# Nanobody variants against a PTS system IIB subunit

The target is the lactose/cellobiose-specific IIB subunit of a PTS system from Anaerococcus.

Target sequence: MKVIVACANGAGTSLMMMNKIKQAFKELDYKGKLDISHCSLSEGKSTGRNADVIFCAINFTKDFDALKSKGVEIIGMKNILSKDEAIEKIKEHNLLEK

Starting nanobody, numbered sequentially along the chain: QVQLQESGGGLVQPGGSLRLSCAASGFTVSDYFMSWVRQAPGEGREWVSYIDVDDGEPYYARSVKGRFTIARDNVKNTLYLLMDSLKSDDTAVYYCARIAAARGGYEPEIHWGQGTQVTVSS

Folding the sequences together gives this model.
Amino acid sequence: MKVIVACANGAGTSLMMMNKIKQAFKELDYKGKLDISHCSLSEGKSTGRNADVIFCAINFTKDFDALKSKGVEIIGMKNILSKDEAIEKIKEHNLLEK
Amino acid sequence: QVQLQESGGGLVQPGGSLRLSCAASGFTVSDYFMSWVRQAPGEGREWVSYIDVDDGEPYYARSVKGRFTIARDNVKNTLYLLMDSLKSDDTAVYYCARIAAARGGYEPEIHWGQGTQVTVSS
Repeated sequence: MKVIVACANGAGTSLMMMNKIKQAFKELDYKGKLDISHCSLSEGKSTGRNADVIFCAINFTKDFDALKSKGVEIIGMKNILSKDEAIEKIKEHNLLEK
Repeated sequence: QVQLQESGGGLVQPGGSLRLSCAASGFTVSDYFMSWVRQAPGEGREWVSYIDVDDGEPYYARSVKGRFTIARDNVKNTLYLLMDSLKSDDTAVYYCARIAAARGGYEPEIHWGQGTQVTVSS
């Protein structure tokens, strides 16, 4: 499964978000191959067509509407630093089955 | 009131070492993602290192990995950056940052210190 983590640049927050999502998949004992990367919002919009899933802050989910219409799953988070919320979103979107 | 005060910068020769400190008040350092960010003359801000709040695991930019060490002292409520093997490219103002969930928004709030100058002179 190819996952892109997109967020605004600043103080390493996209890397923090990606690492929380990695921790969430590990805690849920994901059995598949996780190909996860992080980038800016603009990079996510331009390169996200090849992704299965894009995680971002919930207020930016509309930035990815074009990709959503092409079958990319867009997952918005209210607290991008929360491992517990990442776990809930992974379950809610059935990502463990991909 | 959230406040971050950096110190420990200065002039150092290439290959030298410095320890930066970031004294925090108005919050507990171990409760937040804490980060070091630097800005060289005429450049944008570059992330340097952070420490994960959940497991205490440190992360480093590739340009500093193996030379810099992030640490925290919960008794003194202080974040550190230990810098070894300094190069001229490390010359910058170094900022401490606290990253917290934003009230009413979905992006984290970043509280910045005022910065401390590090100059590596060849």

All structures and effects described here are computed predictions, plausible but untested by experiment.

## CDR3 and the surface around target Met16

The first variant is A102R, at a CDR3 alanine that makes no lasting contact with the target. The predicted effect is neutral, and the starting design remains the reference, the best design so far and the basis for the next change. The arginine finds no partner either, which probably explains the indifference.

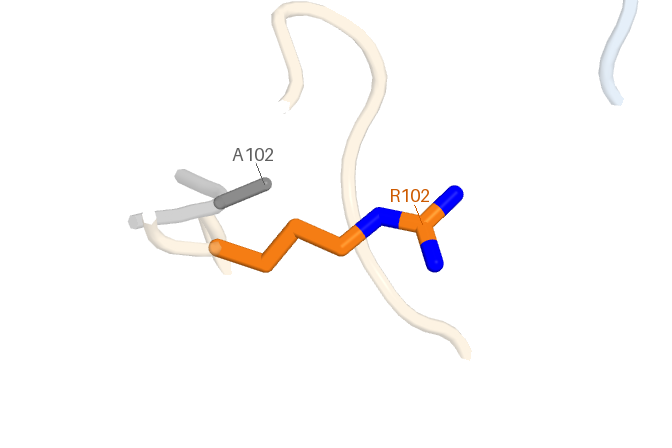
A102R, with no target residue near enough to draw; close-ups show the old side chain in gray, the new one in orange and target residues in blue. Dashes in these pictures mark polar contacts in a single prediction; some don't hold up in repeat predictions, and the text doesn't count them.

I99V/R103N changes two CDR3 residues: Ile99 rests against target Ala11, Thr13 and Met16, while Arg103 has no steady partner. The predicted effect is positive, and this variant becomes the reference. Val99 keeps the Met16 contact, Asn103 grazes target Lys78 and Asn79, and the backbone of binder Gly105 gains a hydrogen bond to target Asn59. The loop may settle better, though neither change can be credited alone.

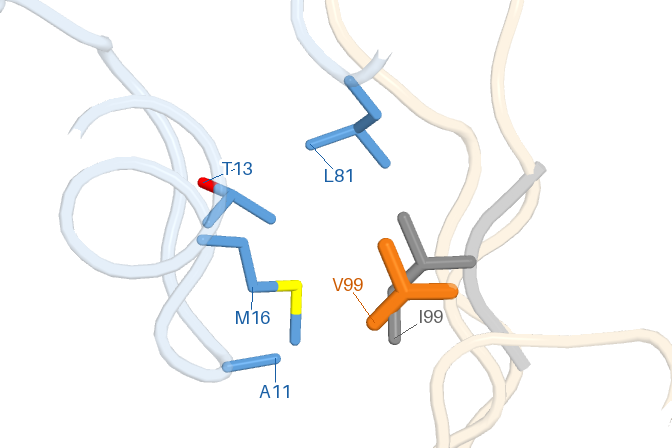
I99V beside target Ala11, Thr13, Met16 and Leu81.

F33L/V99A shrinks two side chains that meet at target Met16; Phe33, in CDR1, also touches target Lys20 and Leu81. Here the prediction is strongly negative. Leu33 no longer reaches Lys20, Ala99 only brushes Met16 and Leu81, and binder Ser35, Val37 and Trp47 all lose hold of target Ala11. Removing so much nonpolar bulk probably loosens the neighbouring interface too.

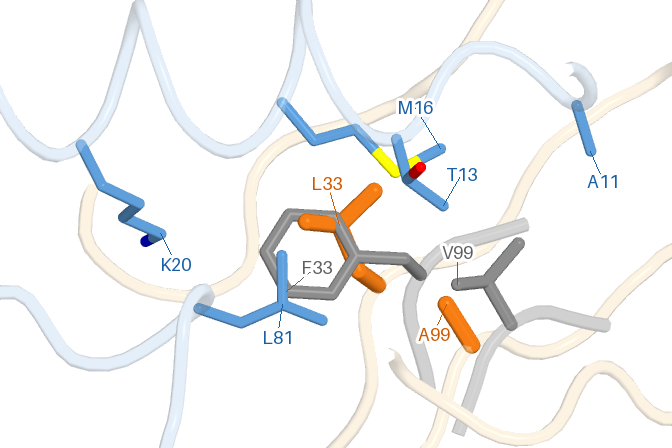
F33L/V99A with target Ala11, Thr13, Met16, Lys20 and Leu81.

P108L replaces a CDR3 proline that lies against target Ile80 and Leu81 and hydrogen-bonds through its backbone to target Asn9. The modelled effect is large and negative. Leucine keeps both hydrophobic contacts and adds target Thr13, but the Asn9 bond goes, as do the bonds from binder Ser35 to target Ala11 and from binder Gly105 to target Asn59. The proline ring likely holds the loop in a shape that leucine cannot maintain.

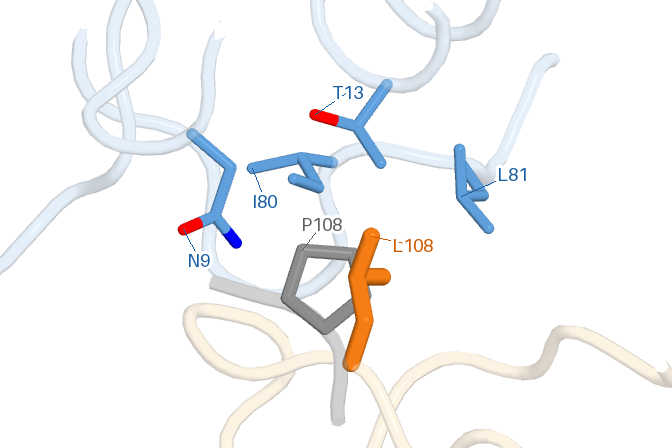
P108L among target Asn9, Thr13, Ile80 and Leu81.

In D52Y/G105Y, tyrosines replace CDR2 Asp52, which forms a salt bridge with target Lys20, and CDR3 Gly105, whose backbone bonds to the backbones of target Ile58, Asn59 and Lys78. The predicted effect is strongly negative. The variant cannot be placed reliably on the target, so there are no new contacts to read. Crowding at the close-fitting glycine is plausible, but this pair alone cannot establish it.

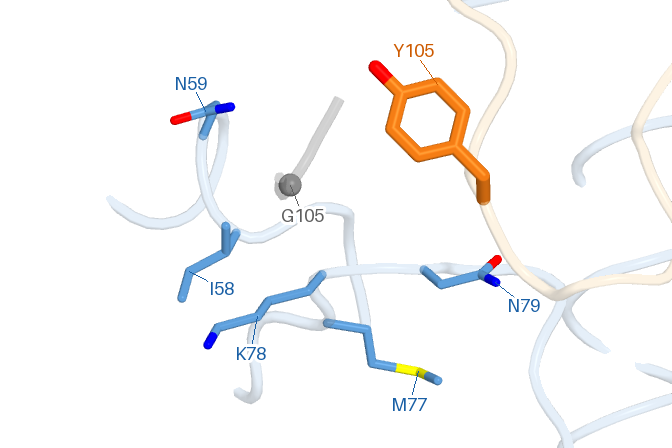
G105Y, overlaid on the reference pose, with target Ile58, Asn59, Met77, Lys78 and Asn79.

V99W/I110M alters both ends of CDR3, where Val99 touches target Met16 and Ile110 covers target Asn9, Gly10 and Ala11. The computed effect is negative. Trp99 reaches Ala11 as well as Met16, but Met110 retains only Ala11. Binder Phe33 loses Met16, and binder Ser35 and Val37 lose Ala11, suggesting that the new side chains fit at their neighbours' expense.

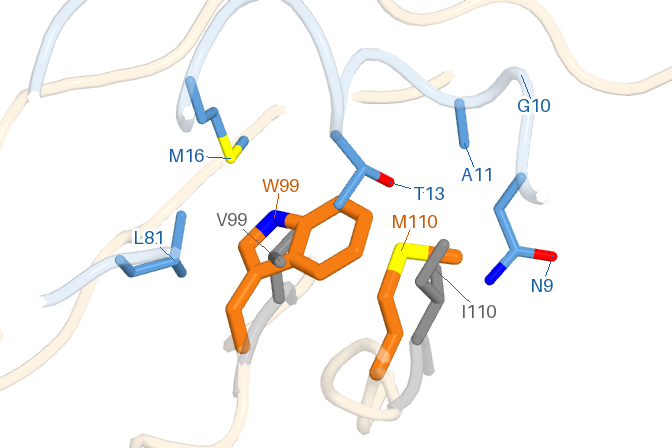
V99W/I110M with target Asn9, Gly10, Ala11, Thr13, Met16 and Leu81.

## CDR1 and CDR2 along the target helix

Y50V removes a CDR2 tyrosine that lies across target Leu15 and Met16 and hydrogen-bonds to target Asn19. Its predicted effect is negative. Valine keeps only Met16. It is probably too short to span this stretch of helix, and it has no hydroxyl to offer Asn19.

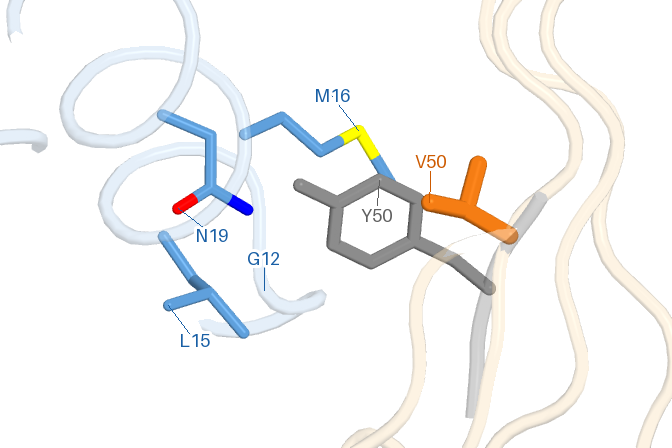
Y50V facing target Gly12, Leu15, Met16 and Asn19.

F33L/I110T changes the ring that touches target Met16, Lys20 and Leu81 together with the isoleucine over target Asn9 to Ala11. The prediction comes out strongly negative. Leu33 loses Lys20, Thr110 makes no stable contact, and binder Ser35, Val37 and Trp47 part from Ala11. A smaller, more polar threonine may cover this target loop poorly, although its share of the loss is not separated here.

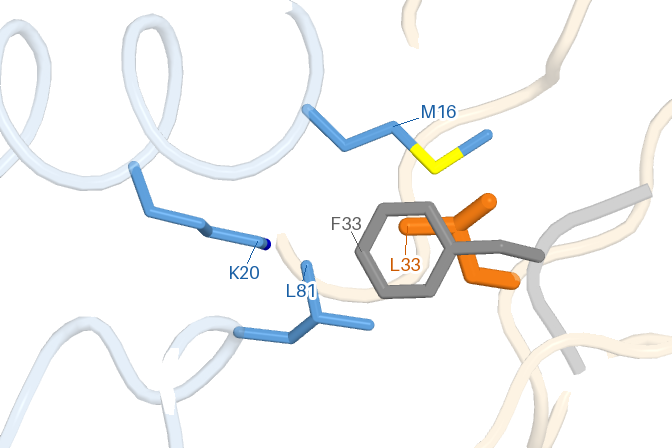
The F33L change of this pair, with target Met16, Lys20 and Leu81.

D52Y on its own exchanges the binder aspartate paired with target Lys20 for an aromatic ring. The predicted effect is neutral, so the reference stands. Tyr52 leans on Lys20, perhaps making up in packing what it gives away in charge. This points to G105Y as the likely source of trouble in D52Y/G105Y.

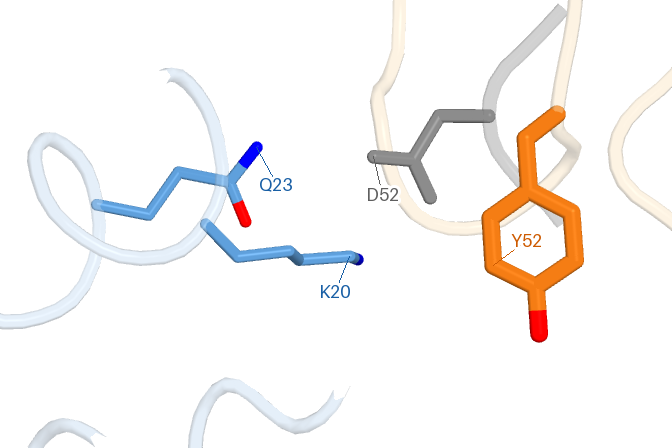
D52Y near target Lys20 and Gln23.

D54T replaces the other CDR2 aspartate that forms a salt bridge with target Lys20. The prediction is essentially unchanged, and the change is not kept. Threonine hydrogen-bonds to the same lysine. Either salt bridge seems dispensable while the other aspartate remains and the replacement still engages Lys20.

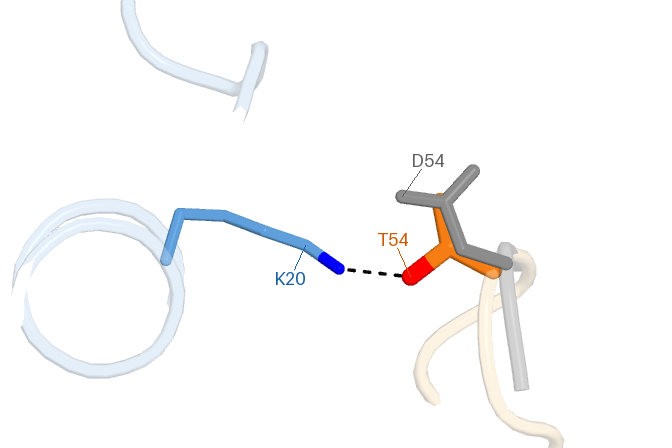
D54T next to target Lys20.

F33Y/A101S adds a hydroxyl to each of two binder residues: Phe33, against target Met16, Lys20 and Leu81, and CDR3 Ala101, also against Leu81. Together they have a negative predicted effect. Tyr33 keeps Met16 and Leu81 and hydrogen-bonds to Lys20, while Ser101 only skims target Asn79 and Leu81. Polar groups may be unwelcome around this leucine, but either change could be responsible.

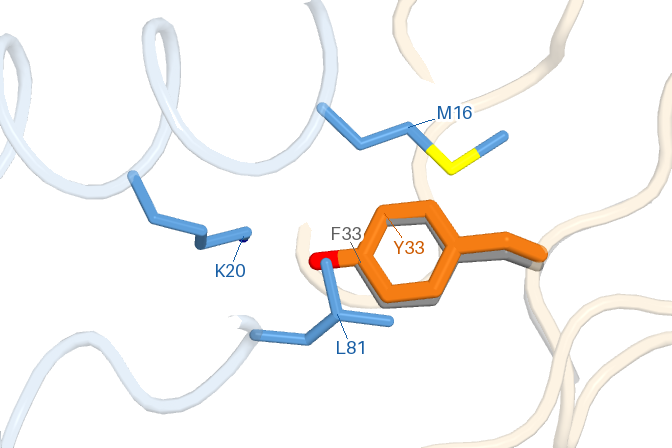
F33Y with target Met16, Lys20 and Leu81.

F33L alone isolates the ring that spans target Met16, Lys20 and Leu81. The modelled effect is negative. Leucine again holds Met16 and Leu81 but misses Lys20, so the reach of the ring probably matters. Both pairs containing F33L fared worse still, which suggests that V99A and I110T each added a cost.

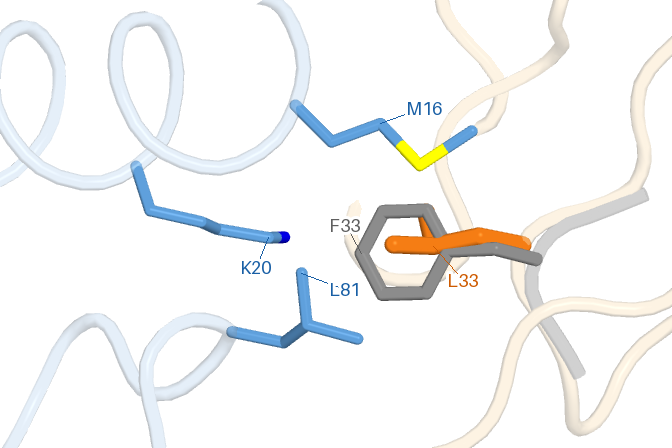
F33L alone, with target Met16, Lys20 and Leu81.

## The CDR3 tip at target Asn59 and Lys78

G104F/G105W puts aromatic rings on two adjacent CDR3 glycines. The Gly104 backbone bonds to target Asn59, and that of Gly105 to target Ile58, Asn59 and Lys78. The effect is predicted to be negative. Phe104 has no lasting contact and Trp105 keeps only a bond to Asn59. Binder Tyr106 picks up Ile58 and Lys78 while binder Glu107 leaves target Cys7 and Ala8, as though the loop rearranges to house the rings.

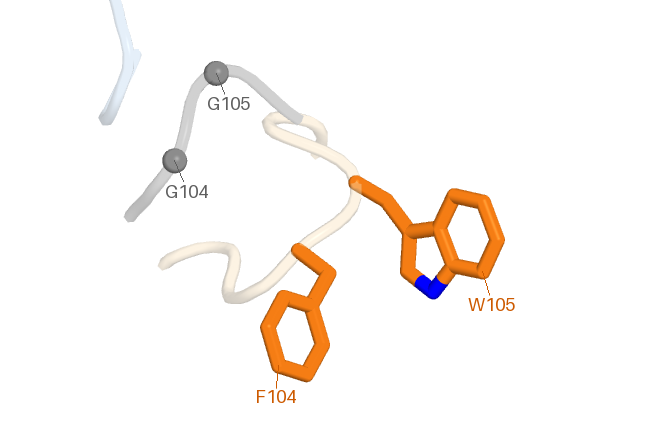
G104F/G105W, with the old binder laid onto the new pose and no target residue close enough to draw.

G104W/G105A changes the same two backbone-bonded glycines, this time adding just a methyl group at 105. The computed effect is strongly negative. Trp104 finds no steady partner, Ala105 loses the glycine's hydrogen bonds, and binder Glu107 gives up contacts with target Cys7, Ala8 and Phe60. Position 105 may tolerate no side chain at all, though the tryptophan could contribute.

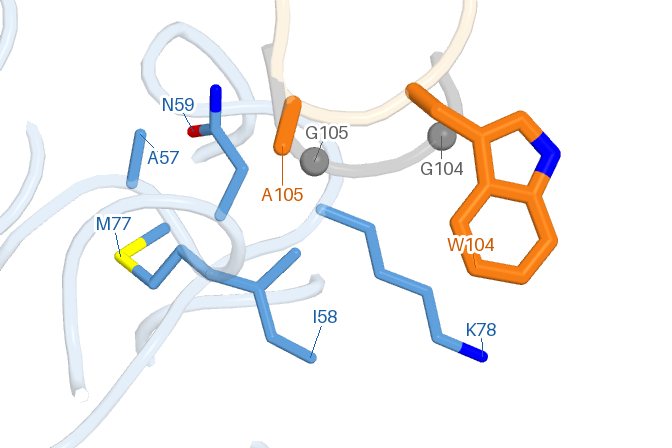
G104W/G105A with target Ala57, Ile58, Asn59, Met77 and Lys78.

G104D changes only the first glycine, whose backbone bonds to target Asn59. The predicted effect is positive, and the variant becomes the new reference. Asp104 makes a backbone-to-backbone hydrogen bond with target Lys78, and binder Asn103 settles against target Asn79, although binder Gly105 loses a bond to Asn59. No salt bridge appears, so the gain probably comes from loop shape. Position 104 evidently need not be glycine.

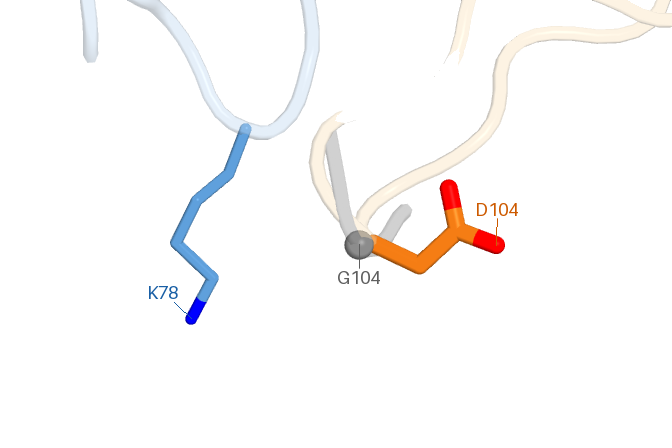
G104D beside target Lys78.

A102Y/N103D alters the two preceding loop residues: Ala102 lightly touches target Lys78 and Asn79, and Asn103 rests on Asn79. No appreciable effect is predicted, and neither change is carried forward. Tyr102 stays as peripheral as the alanine, while Asp103 loses Asn79 and sits near the like charge of target Glu85. That looks unfavorable, and the contacts do not explain why it costs so little.

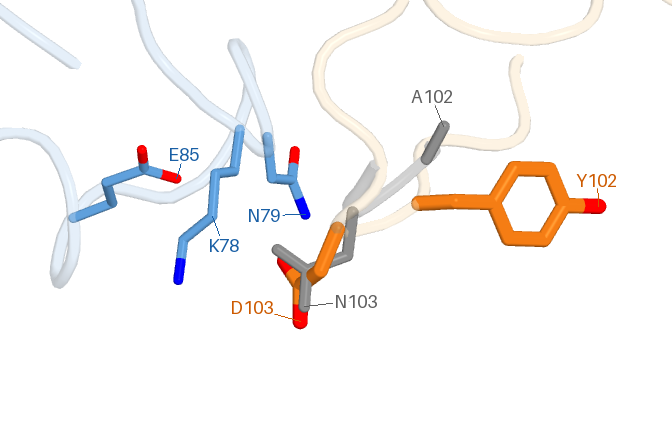
A102Y/N103D with target Lys78, Asn79 and Glu85.

Y59F/G105V takes the hydroxyl from CDR2 Tyr59, which lies against target Asn19, and puts a branched side chain on the glycine bonded to target Ile58, Asn59 and Lys78. A large negative effect is predicted. Binder Phe59 still touches Asn19, whereas Val105 loses the backbone bonds and scarcely reaches Lys78. The valine is the likelier cause, in keeping with every other replacement of Gly105.

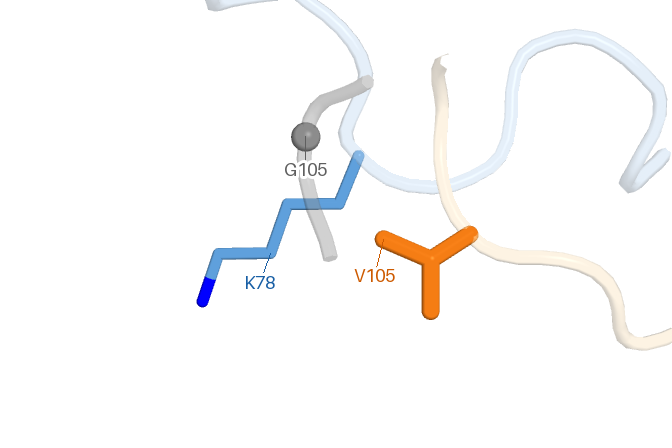
G105V and target Lys78, with the old binder laid onto the new pose.

## The CDR3 base and the edges of the interface

V99H replaces the valine at the base of CDR3, which in the current reference touches target Thr13 and Met16. The modelled effect is strongly negative. Histidine contacts target Ala11 and Met16, but binder Ser35 loses both its packing and its hydrogen bond with Ala11, and binder Ala101 leaves target Leu81. Size alone seems an incomplete explanation, since the tryptophan variant suffered less; a polar ring may be especially ill suited to this largely nonpolar spot.

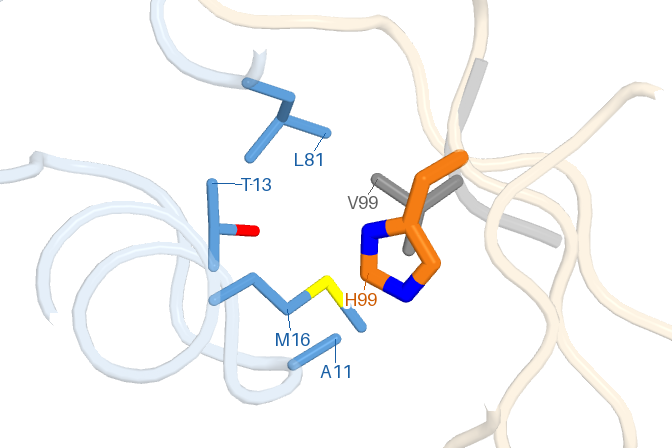
V99H among target Ala11, Thr13, Met16 and Leu81.

V53P/Y106S changes CDR2 Val53, which has no steady target contact, and CDR3 Tyr106, which leans on target Asn59. The predicted effect is positive, and both changes enter the reference. Pro53 also stays off the target, and Ser106 only grazes target Ala57, Asn59 and Lys78. Elsewhere, binder Tyr59 gains a hydrogen bond to target Gln23 and binder Gly105 regains its lost bond to target Asn59, while binder Asn103 leaves target Asn79. Proline may steady CDR2 and serine may let CDR3 sit closer, but their contributions cannot be separated.

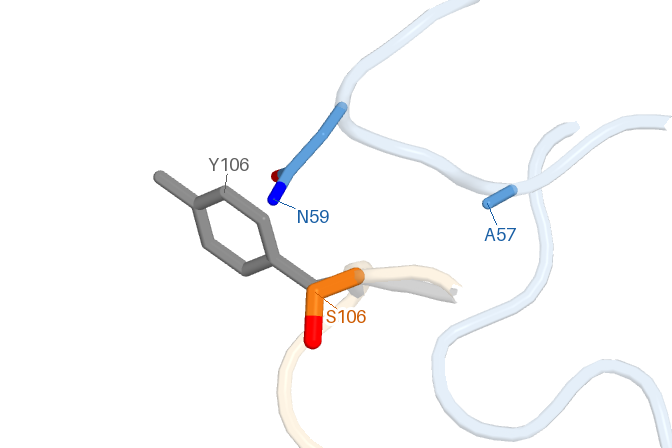
Y106S with target Ala57 and Asn59.

## The whole interface

The best design overall carries V53P/I99V/R103N/G104D/Y106S. Relative to the start, the predicted effect is strongly positive, and the interface is modelled with confidence.

Final sequence: QVQLQESGGGLVQPGGSLRLSCAASGFTVSDYFMSWVRQAPGEGREWVSYIDPDDGEPYYARSVKGRFTIARDNVKNTLYLLMDSLKSDDTAVYYCARVAAANDGSEPEIHWGQGTQVTVSS

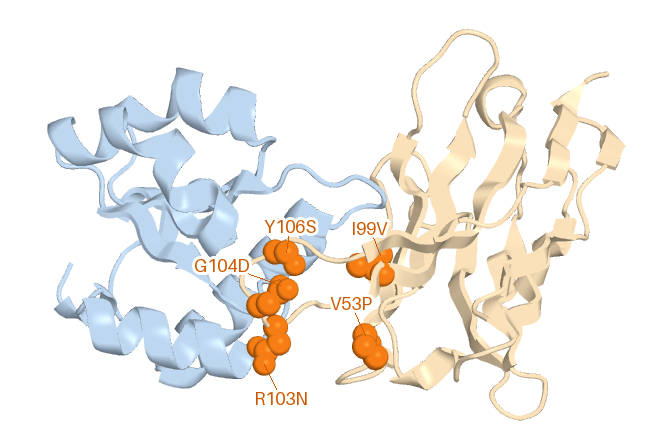
The final complex, with the target in pale blue, the binder in pale orange and the side chains that differ from the start as orange spheres.

The predictions favor a binder that encloses target Ala11 with Ser35, Val37, Trp47, Ile110 and Trp112. Many poorer variants lose the hydrogen bond from Ser35 to that alanine's backbone. Nearby, the preference is for branched aliphatic side chains, valine at binder position 99 and isoleucine at 110. Along the target helix, the model favors the reach of aromatic rings at binder Phe33 and Tyr50. Binder Asp52 and Asp54 pair with target Lys20, though each tolerates the single replacement tried.

In CDR3, the favored features lie largely in the backbone: glycine at 105 to approach target Ile58, Asn59 and Lys78, proline at 108 against target Ile80 and Leu81, and a loop shape that keeps Glu107 on target Cys7 to Asn9. Aspartate suits binder position 104, serine is accommodated at 106, and 102 is permissive. The predictions argue against replacing Gly105 or Pro108, shortening Phe33 or Tyr50, and placing a ring at 99, even when the new side chain gains contacts of its own.